Researcher: A binder for this site faces a mixed surface: acidic side chains crowd around exposed aromatic and greasy ones, so it must answer negative charge without wasting the flat, oily patches. The target is the DUF3558 domain-containing protein from Streptomyces, and the binder is a 69-residue minibinder.
Target sequence: MTSRTGTSLHAVLLLMAVSTGALTGCQVTADAVLTSDCEGTESRVDELKSYGILDSRPRGTVEPRGFKGLDAGCWEDSGEAQLYAEHTYVFPGDKADVTQYYRAAAEREGWTPSPATRRSSKANQPANLCFTRGEADDAVMLDVYFLTEEILDAEGSKAGTEFNTGAGYRVSVTSSADGSAARCSD
Starting binder, the first parent sequence: TEEELIEILQKIAEAMAKLAAAKAAAEDAEDGHGHDGDDRDAIRERIRRLRHKIRYLLMRLFHILQELA

Computed backbone of the complex, before any changes:
């Protein structure tokens, strides 16, 4: 098995790229003209909360303990800012059924799948999905992705026992508050 | 691209370090020195925002990995 091997090149590149990226002192100067990018975004957050896909789910899906219903807002850090609205679910069945459900539901509701999302449909396998809607500064990205302990640990969440009995996943819409484009792939 | 992957991994690591520092600060505020509720609220809000930044960055990581596969 050769998966997850050959990280020596990546380690060297990461060190060089990290060092270079950390020296952008010009962003400090930009702070002198900035207001909070999240300030005044409440109506835009309300729009994200209104997308019906956030409440669409296969029959039998539950909300796990510790993940309240619709979680929405704006985060801002280090010159980046994004609006979000999301639901965390556990489906008591196969991941492939979750994937199939959301491909159909998202396309019916007018979301455009990314090229990678379209390609994965031919495999009839579980996949993390990404869709877009809208143009330019008004673009919204829809993600449907499966949760692992590693993901929950990285975000500082605890996996409850419901995640042992089914497919844990999140349906998330995000939109830019910092002028960056919301895109599934670059 | 590999450049995007490197940038995303750096941002994730930085955000995770900030989250750990904010959680340590929250523990200090609870143990301690009778700061008013505004300081504790600010620390809790920073924690919440950093968690959501990490969620977003992980979504971006998955897209990059999916494109490379």
């Amino acid at each position: 098995m050769t998966s997850r091997t050959g990280t020596s090149l990546h380690a060297v590149l990461l060190l060089m790229a990290v060092s270079t990226g950390a020296l952008t002192g010009c962003q400090v100067t930009a702070d002198a003209v900035l207001t909070s990018d999240c300030e005044g975004t409440e109506s835009r957050v309300d729009e994200l909360k209104s997308y019906g896909i956030l409440d669409s789910r296969p029959r039998g899906t539950v909300e796990p303990r510790g993940f309240k219903g619709l979680d929405a807002g704006c985060w801002e850090d280090s010159g980046e800012a994004q609006l979000y609205a999301e639901h965390t679910y556990v489906f008591p069945g196969d991941k492939a059924d979750v994937t199939q459900y959301y491909r159909a539901a998202a396309e019916r509701e007018g979301w455009t799948p990314s090229p990678a999302t379209r390609r994965s449909s031919k495999a009839n396998q579980p996949a993390n999905l990404c869709f877009t809607r809208g143009e330019a500064d008004d673009a919204v990205m829809l993600d449907v992705y499966f949760l692992t302990e590693e993901i929950l640990d990285a975000e500082g969440s605890k996996a409850g026992t419901e995640f042992n009995t089914g497919a844990g996943y999140r349906v998330s819409v995000t939109s830019s508050a910092d002028g960056s484009a919301a895109r599934c792939s670059d | 691209t590999e450049e995007e992957l490197i940038e995303i991994l750096q941002k994730i690591a930085e955000a995770m370090a900030k989250l750990a520092a904010a959680k340590a600060a929250a523990e200090d505020a609870e143990d301690g020195h009778g700061h008013d509720g505004d300081d504790r609220d600010a620390i809790r809000e920073r924690i919440r925002r950093l968690r959501h930044k990490i969620r977003y960055l992980l979504m971006r990581l998955f897209h990059i990995l999916q494109e490379l596969a």
What do the effects rest on?

Modeller: Structures and effects alike are computed, not measured: each effect comes from how a structure prediction model scores the interface. Every substitution is in the binder, and a design replaces the parent sequence only if it is predicted to be better.

Researcher: Start with glutamine 10 to glutamate, arginine 51 to glutamine and arginine 55 to glycine. Gln10, on helix 1, has no steady contact. On helix 2, Arg51 hydrogen-bonds to target Ser157 and the backbone of Glu155, while Arg55 forms salt bridges with target Asp71, Glu86 and Glu155, close to the like-charged Arg170.

Modeller: Together they are predicted to be harmless, and the parent sequence stays. Gln51 still rests against target Glu155, while Gly55 hardly reaches the surface. Perhaps Arg170 offsets much of what Arg55 gains from the acids.

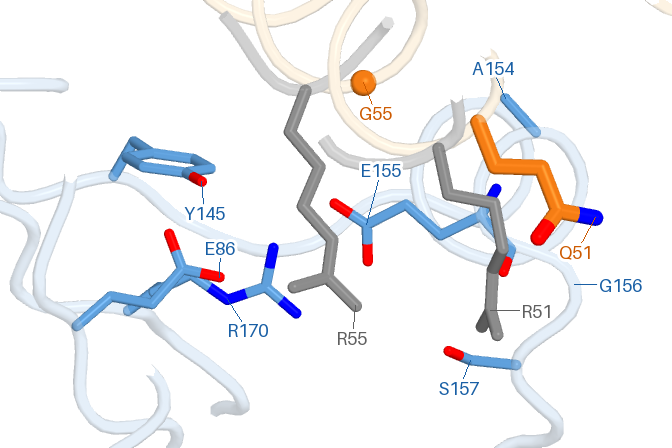
Arginine 55 to glycine and arginine 51 to glutamine near target Glu155 and Arg170, with the old side chains gray, the new ones orange and the target's residues blue. These views use one predicted model apiece and draw its polar contacts as dashes; only those that persist from model to model count as bonds in the text.

Researcher: Next, lysine 11 to tyrosine, arginine 55 to tryptophan and arginine 60 to glutamine. Lys11 pairs with target Glu80 from helix 1, Arg55 has the acidic partners just described, and Arg60, further along helix 2, forms a salt bridge with target Asp186.

Modeller: This design is expected to be a far weaker binder, so the parent sequence is kept. The model cannot place it with confidence, which leaves no new contacts to read. Tyr11 and Gln60 cannot keep the salt bridges to Glu80 and Asp186, a plausible cost, but the three substitutions are not separated.

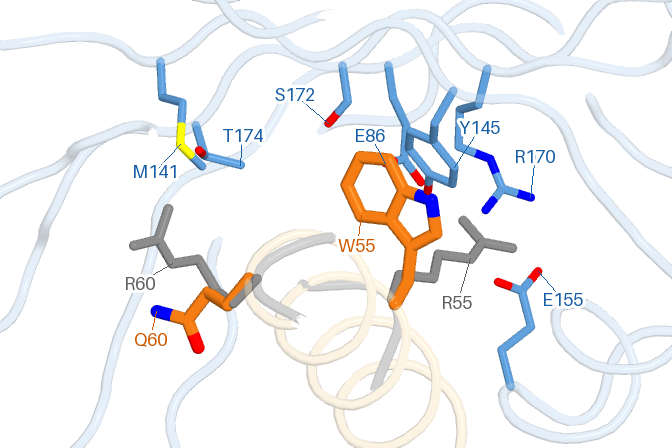
Arginine 55 to tryptophan and arginine 60 to glutamine, laid onto the earlier design's pose near target Glu86, Tyr145 and Glu155.

Researcher: What about lysine 11 to arginine with arginine 55 to isoleucine? The first position faces target Glu80, the second the acids around Glu155.

Modeller: The predicted effect is positive, and this design becomes the parent sequence. Arg11 keeps the salt bridge to target Glu80 and adds a hydrogen bond to the backbone of Asp186. Ile55 packs against target Tyr145 and Glu155, and the pose shifts so that Arg60 pairs with target Asp143. A greasy side chain probably suits Tyr145, though the gain belongs to the pair.

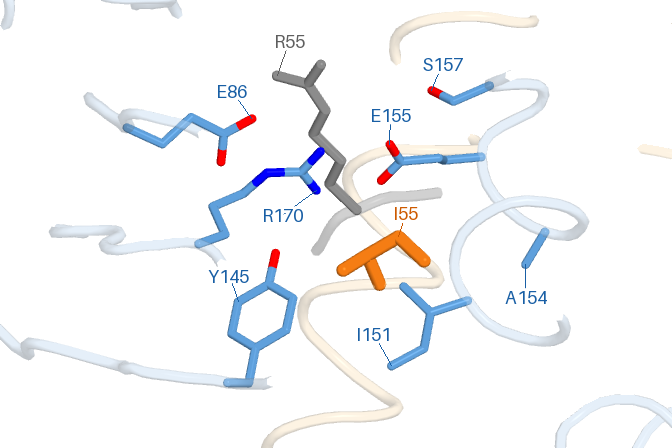
Arginine 55 to isoleucine beside target Tyr145 and Glu155.

Researcher: Now lysine 53 to arginine and isoleucine 55 to glutamate. Lys53, on helix 2, lies on target Trp75 and forms salt bridges with Asp77 and Glu80; Ile55 packs on target Tyr145 and Glu155.

Modeller: The pair is strongly disfavored by the calculation, and the parent sequence stands. No trustworthy pose emerges. Arg53 keeps the positive charge, so the likelier suspect is Glu55, an acid set beside target Glu155, but no design here tests either alone.

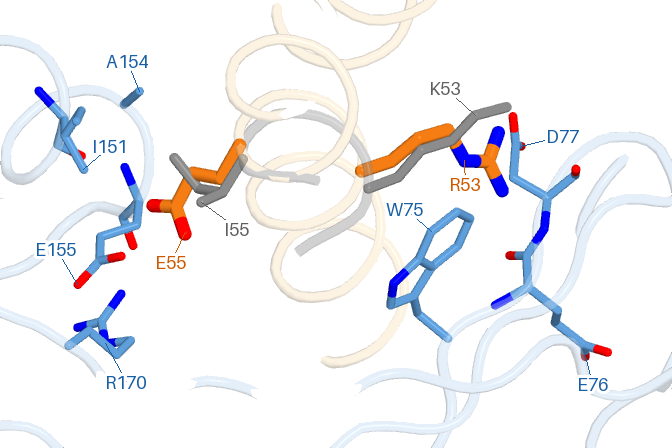
Lysine 53 to arginine and isoleucine 55 to glutamate, laid onto the earlier design's pose near target Trp75, Asp77 and Glu155.

Researcher: Consider arginine 11 to asparagine, methionine 59 to glutamate and histidine 63 to phenylalanine. Arg11 holds target Glu80 and the backbone of Asp186. On helix 2, Met59 packs on target Tyr145 and Ile151, and His63 on Leu129 and Cys130.

Modeller: As a set they are predicted to be very harmful, and the parent sequence is unchanged. The model again gives no reliable placement. Asn11 gives up the charge facing Glu80, and Glu59 brings a charge to a greasy spot; either could contribute.

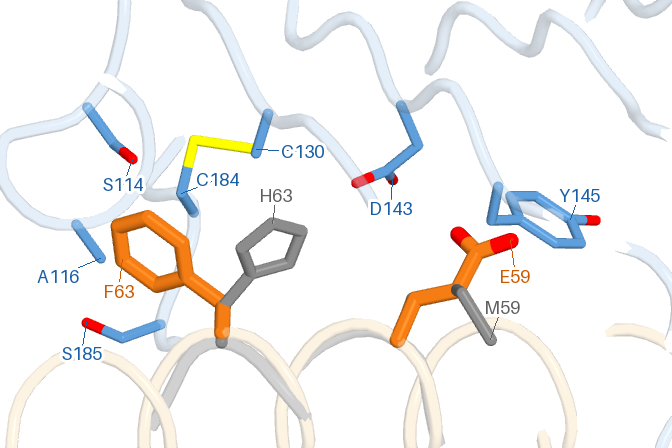
Histidine 63 to phenylalanine and methionine 59 to glutamate, laid onto the earlier design's pose near target Cys130, Asp143 and Tyr145.

Researcher: And alanine 13 to leucine, arginine 51 to tyrosine and histidine 52 to phenylalanine? Ala13, on helix 1, has no steady contact; Arg51 packs on target Glu155; His52, beside it on helix 2, packs on target Trp75 and Tyr84 and hydrogen-bonds to Tyr84.

Modeller: A much weaker binder is expected, and the parent sequence remains. Its pose is too uncertain to interpret. Phe52 could still offer an aromatic face but not the hydrogen bond to Tyr84, which may matter; the other two substitutions cloud the reading.

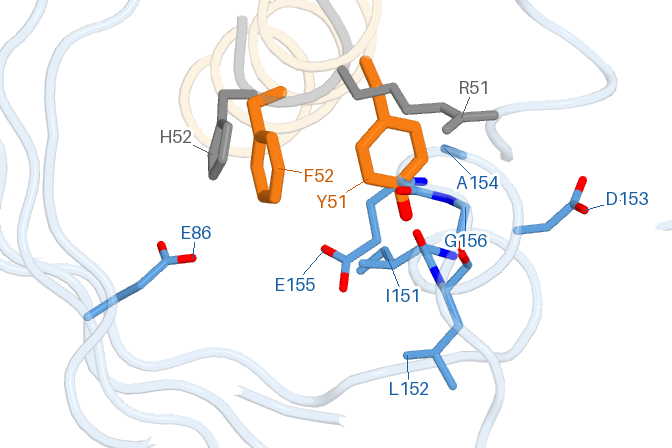
Histidine 52 to phenylalanine and arginine 51 to tyrosine, laid onto the earlier design's pose near target Ala154 and Glu155.

Researcher: Take alanine 21 to aspartate, on helix 1 away from any steady contact, and arginine 48 to valine, which removes a helix 2 hydrogen bond to target Tyr84.

Modeller: Essentially no change is predicted, and the parent sequence carries on. Neither new residue makes a steady contact. Arg48's hydrogen bond seems to add little here, perhaps because His52 also bonds to Tyr84.

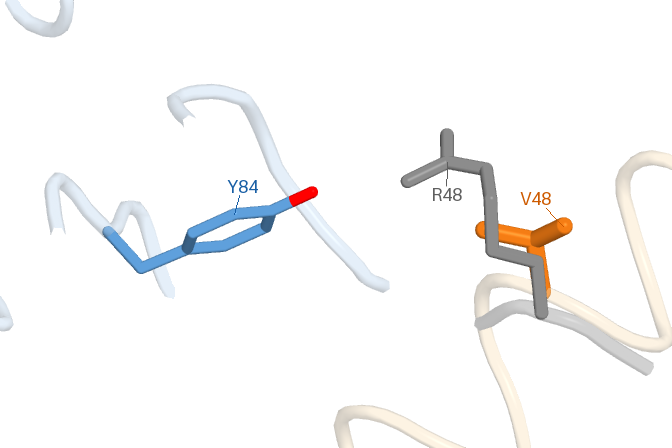
Arginine 48 to valine near target Tyr84.

Researcher: Two leucines on helix 2 follow: leucine 50 to isoleucine and leucine 65 to lysine. Leu50 only grazes target Asp77, and Leu65 has no steady contact.

Modeller: The predicted effect is negative, so the parent sequence holds. Neither new side chain settles on the target, and Met59 even gains packing on target Asp143. The contacts do not explain the loss.

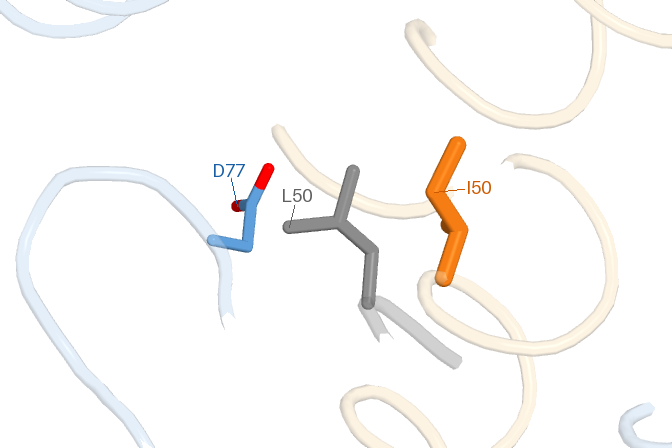
Leucine 50 to isoleucine near target Asp77.

Researcher: Then arginine 11 to leucine, alanine 13 to lysine and lysine 18 to leucine. Arg11 still holds target Glu80 and the backbone of Asp186, Ala13 touches nothing steadily, and Lys18, also on helix 1, forms a salt bridge with target Asp77 and a hydrogen bond to Ser78.

Modeller: The calculation disfavors this design heavily, and the parent sequence is retained. No confident arrangement is found. Leucines at 11 and 18 leave target Glu80 and Asp77 without those positive partners, a likely joint cost that cannot be divided between them.

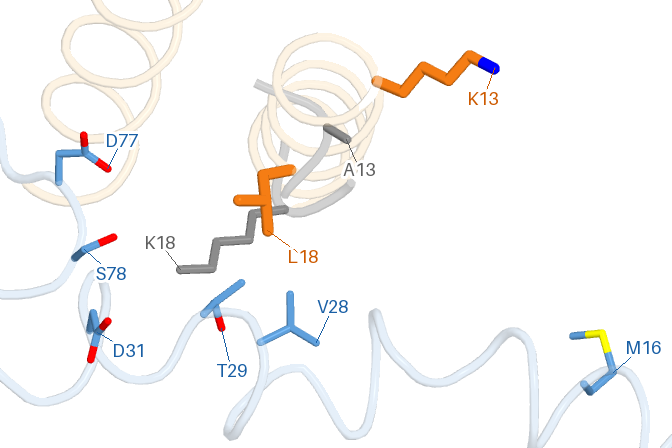
Lysine 18 to leucine and alanine 13 to lysine, laid out near target Asp77 and Ser78.

Researcher: Try arginine 51 to glutamine with isoleucine 55 to glycine. Arg51 packs on target Glu155, and Ile55 on Tyr145 and Glu155.

Modeller: It is expected to be a weaker binder, and the parent sequence stays in place. Gln51 keeps its contact with target Glu155, but Gly55 only skims Ile151 and Glu155. Having no side chain to pack there is the probable cost, though His52 also loses its hydrogen bond to target Tyr84.

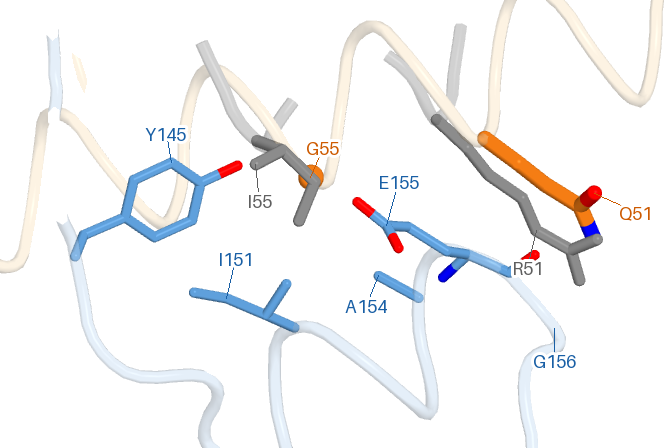
Arginine 51 to glutamine and isoleucine 55 to glycine near target Tyr145, Ile151 and Glu155.

Researcher: What of arginine 11 to lysine, arginine 46 to tyrosine and histidine 63 to asparagine? Arg11 pairs with target Glu80, Arg46, early on helix 2, with Asp77, and His63 packs on Leu129 and Cys130.

Modeller: The set looks neutral, and the parent sequence is not replaced. Lys11 preserves the salt bridge to target Glu80, Tyr46 turns to Val28 and Ala32, and Asn63 hydrogen-bonds to Asn128. New contacts may compensate for lost ones as the pose shifts.

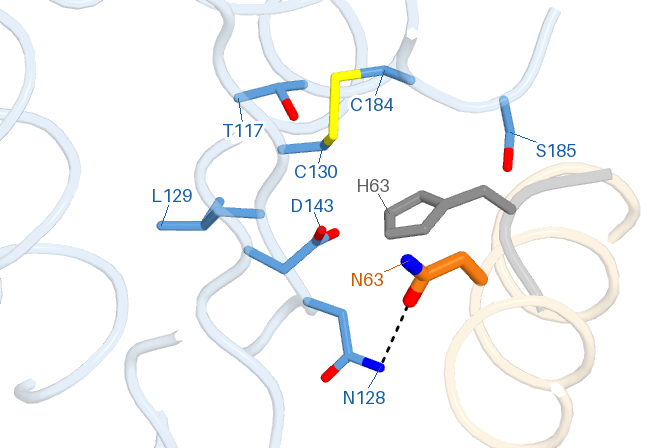
Histidine 63 to asparagine near target Asn128, Leu129 and Cys130.

Researcher: Now threonine 1 to serine, aspartate 39 to isoleucine and arginine 49 to glutamine. Thr1, before helix 1, and Asp39, on helix 2, lack steady contacts. Arg49, on helix 2, packs on target Trp75 and forms a salt bridge with Glu76.

Modeller: This design is favored by the calculation and becomes the parent sequence. Gln49 stays on target Trp75 and exchanges the salt bridge for a hydrogen bond to Glu76's backbone, while Arg48 gains one to the backbone of Cys74. These polar contacts may help, but the three substitutions are not separated.

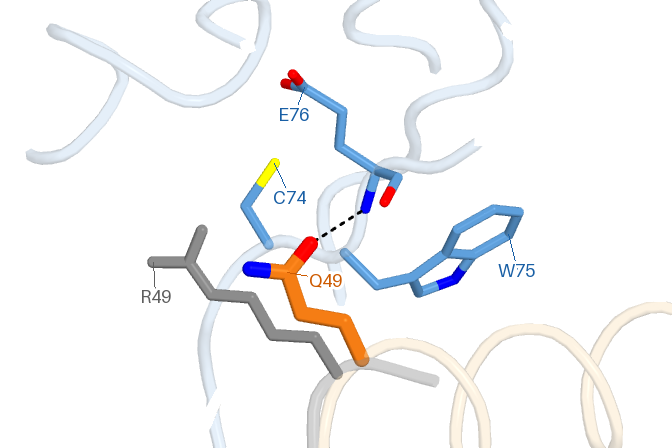
Arginine 49 to glutamine near target Cys74, Trp75 and Glu76.

Researcher: Next come tyrosine 56 to phenylalanine, histidine 63 to asparagine and isoleucine 64 to alanine, all on helix 2. Tyr56 packs on target Trp75, Gln82 and Met141, His63 on Cys130, Cys184 and Ser185, and Ile64 on Ser185.

Modeller: No real difference is predicted, and the parent sequence remains. Phe56 keeps target Trp75 and Met141, Asn63 hydrogen-bonds to Asn128, and Ala64 loses its contact. The aromatic ring at 56 probably preserves most of what matters there.

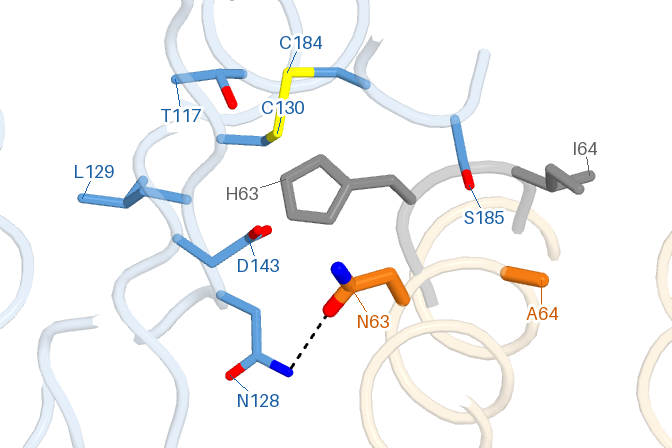
Histidine 63 to asparagine and isoleucine 64 to alanine near target Asn128, Cys130 and Ser185.

Researcher: And arginine 51 to glutamine with histidine 63 to asparagine? Arg51 lies against target Glu155, His63 against Cys130, Cys184 and Ser185.

Modeller: The pair is predicted to be harmless, leaving the parent sequence as it is. Gln51 now makes only slight contact with target Ala154 and Glu155, while Asn63 again hydrogen-bonds to Asn128. That polar contact may make up for the lost packing.

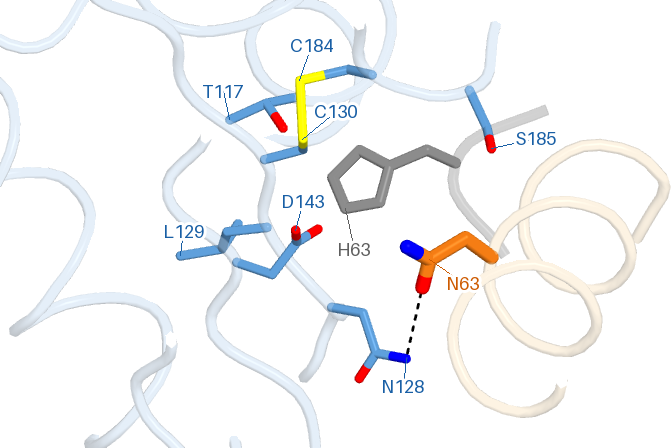
Histidine 63 to asparagine near target Asn128, Cys130 and Cys184.

Researcher: Consider arginine 11 to lysine and tyrosine 56 to phenylalanine. Arg11 pairs with target Glu80; Tyr56 packs on Trp75, Gln82 and Met141.

Modeller: The predicted effect is negligible, and the parent sequence is kept. Lys11 holds the same salt bridge, and Phe56 keeps all three contacts and adds target Thr174. Both swaps conserve the key character, charge at 11 and an aromatic ring at 56, which likely explains the tie.

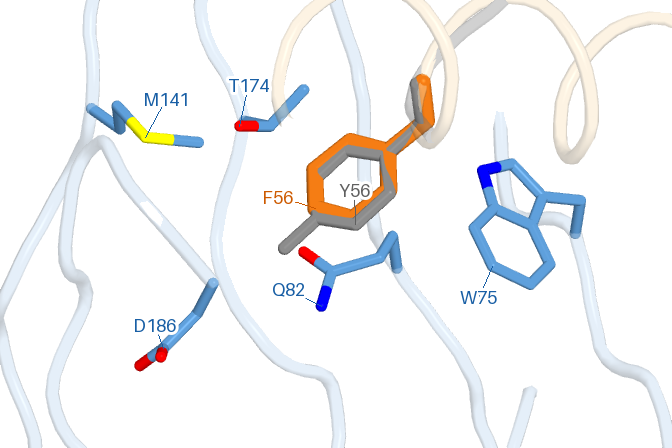
Tyrosine 56 to phenylalanine near target Trp75, Gln82, Met141 and Thr174.

Researcher: Which design is best overall, and what does this target want?

Modeller: The best is the parent sequence set by serine 1, isoleucine 39 and glutamine 49, which also carries arginine 11 and isoleucine 55. It is expected to be a far stronger binder than the starting one.
Best design: SEEELIEILQRIAEAMAKLAAAKAAAEDAEDGHGHDGDIRDAIRERIRQLRHKIIYLLMRLFHILQELA

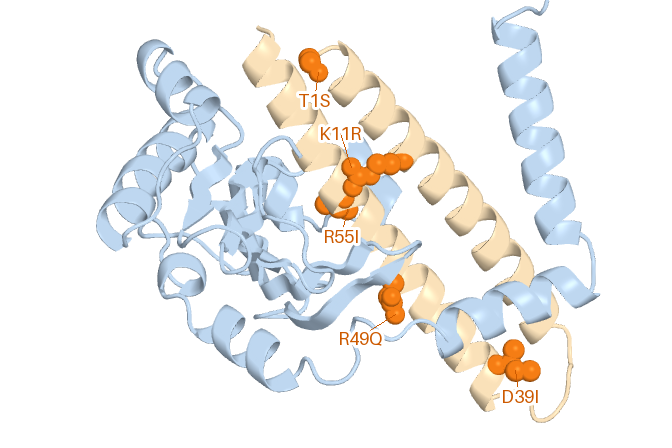
The whole final complex, with the target pale blue, the binder pale orange and the side chains that differ from the start shown as orange spheres.

Researcher: And the lessons by position?

Modeller: The predictions favor a long, positive side chain at 11, facing target Glu80: arginine and lysine both serve, while every design with tyrosine, asparagine or leucine there fares far worse, always alongside other substitutions. Lys18, Lys53 and Arg60 also meet acids, and keeping their charge looks prudent, though no design isolates them.

Position 55 appears to want a medium-sized greasy side chain against target Tyr145. Glycine looks too small, and designs with tryptophan or glutamate there do badly, again in company. Met59 is best left greasy, with the same doubt. Around target Trp75, the predictions favor glutamine at 49, an aromatic ring at 56, and a histidine at 52 that can both pack and hydrogen-bond.

Some positions are forgiving: 51 accepts glutamine and 63 accepts asparagine in designs that hold level, and 48 tolerates valine in the one design that tries it. What to avoid, on these predictions, is stripping positive charge that faces the acids, or placing a negative charge on the greasy patch. Leu50 and Leu65 also deserve caution, for reasons the contacts do not show.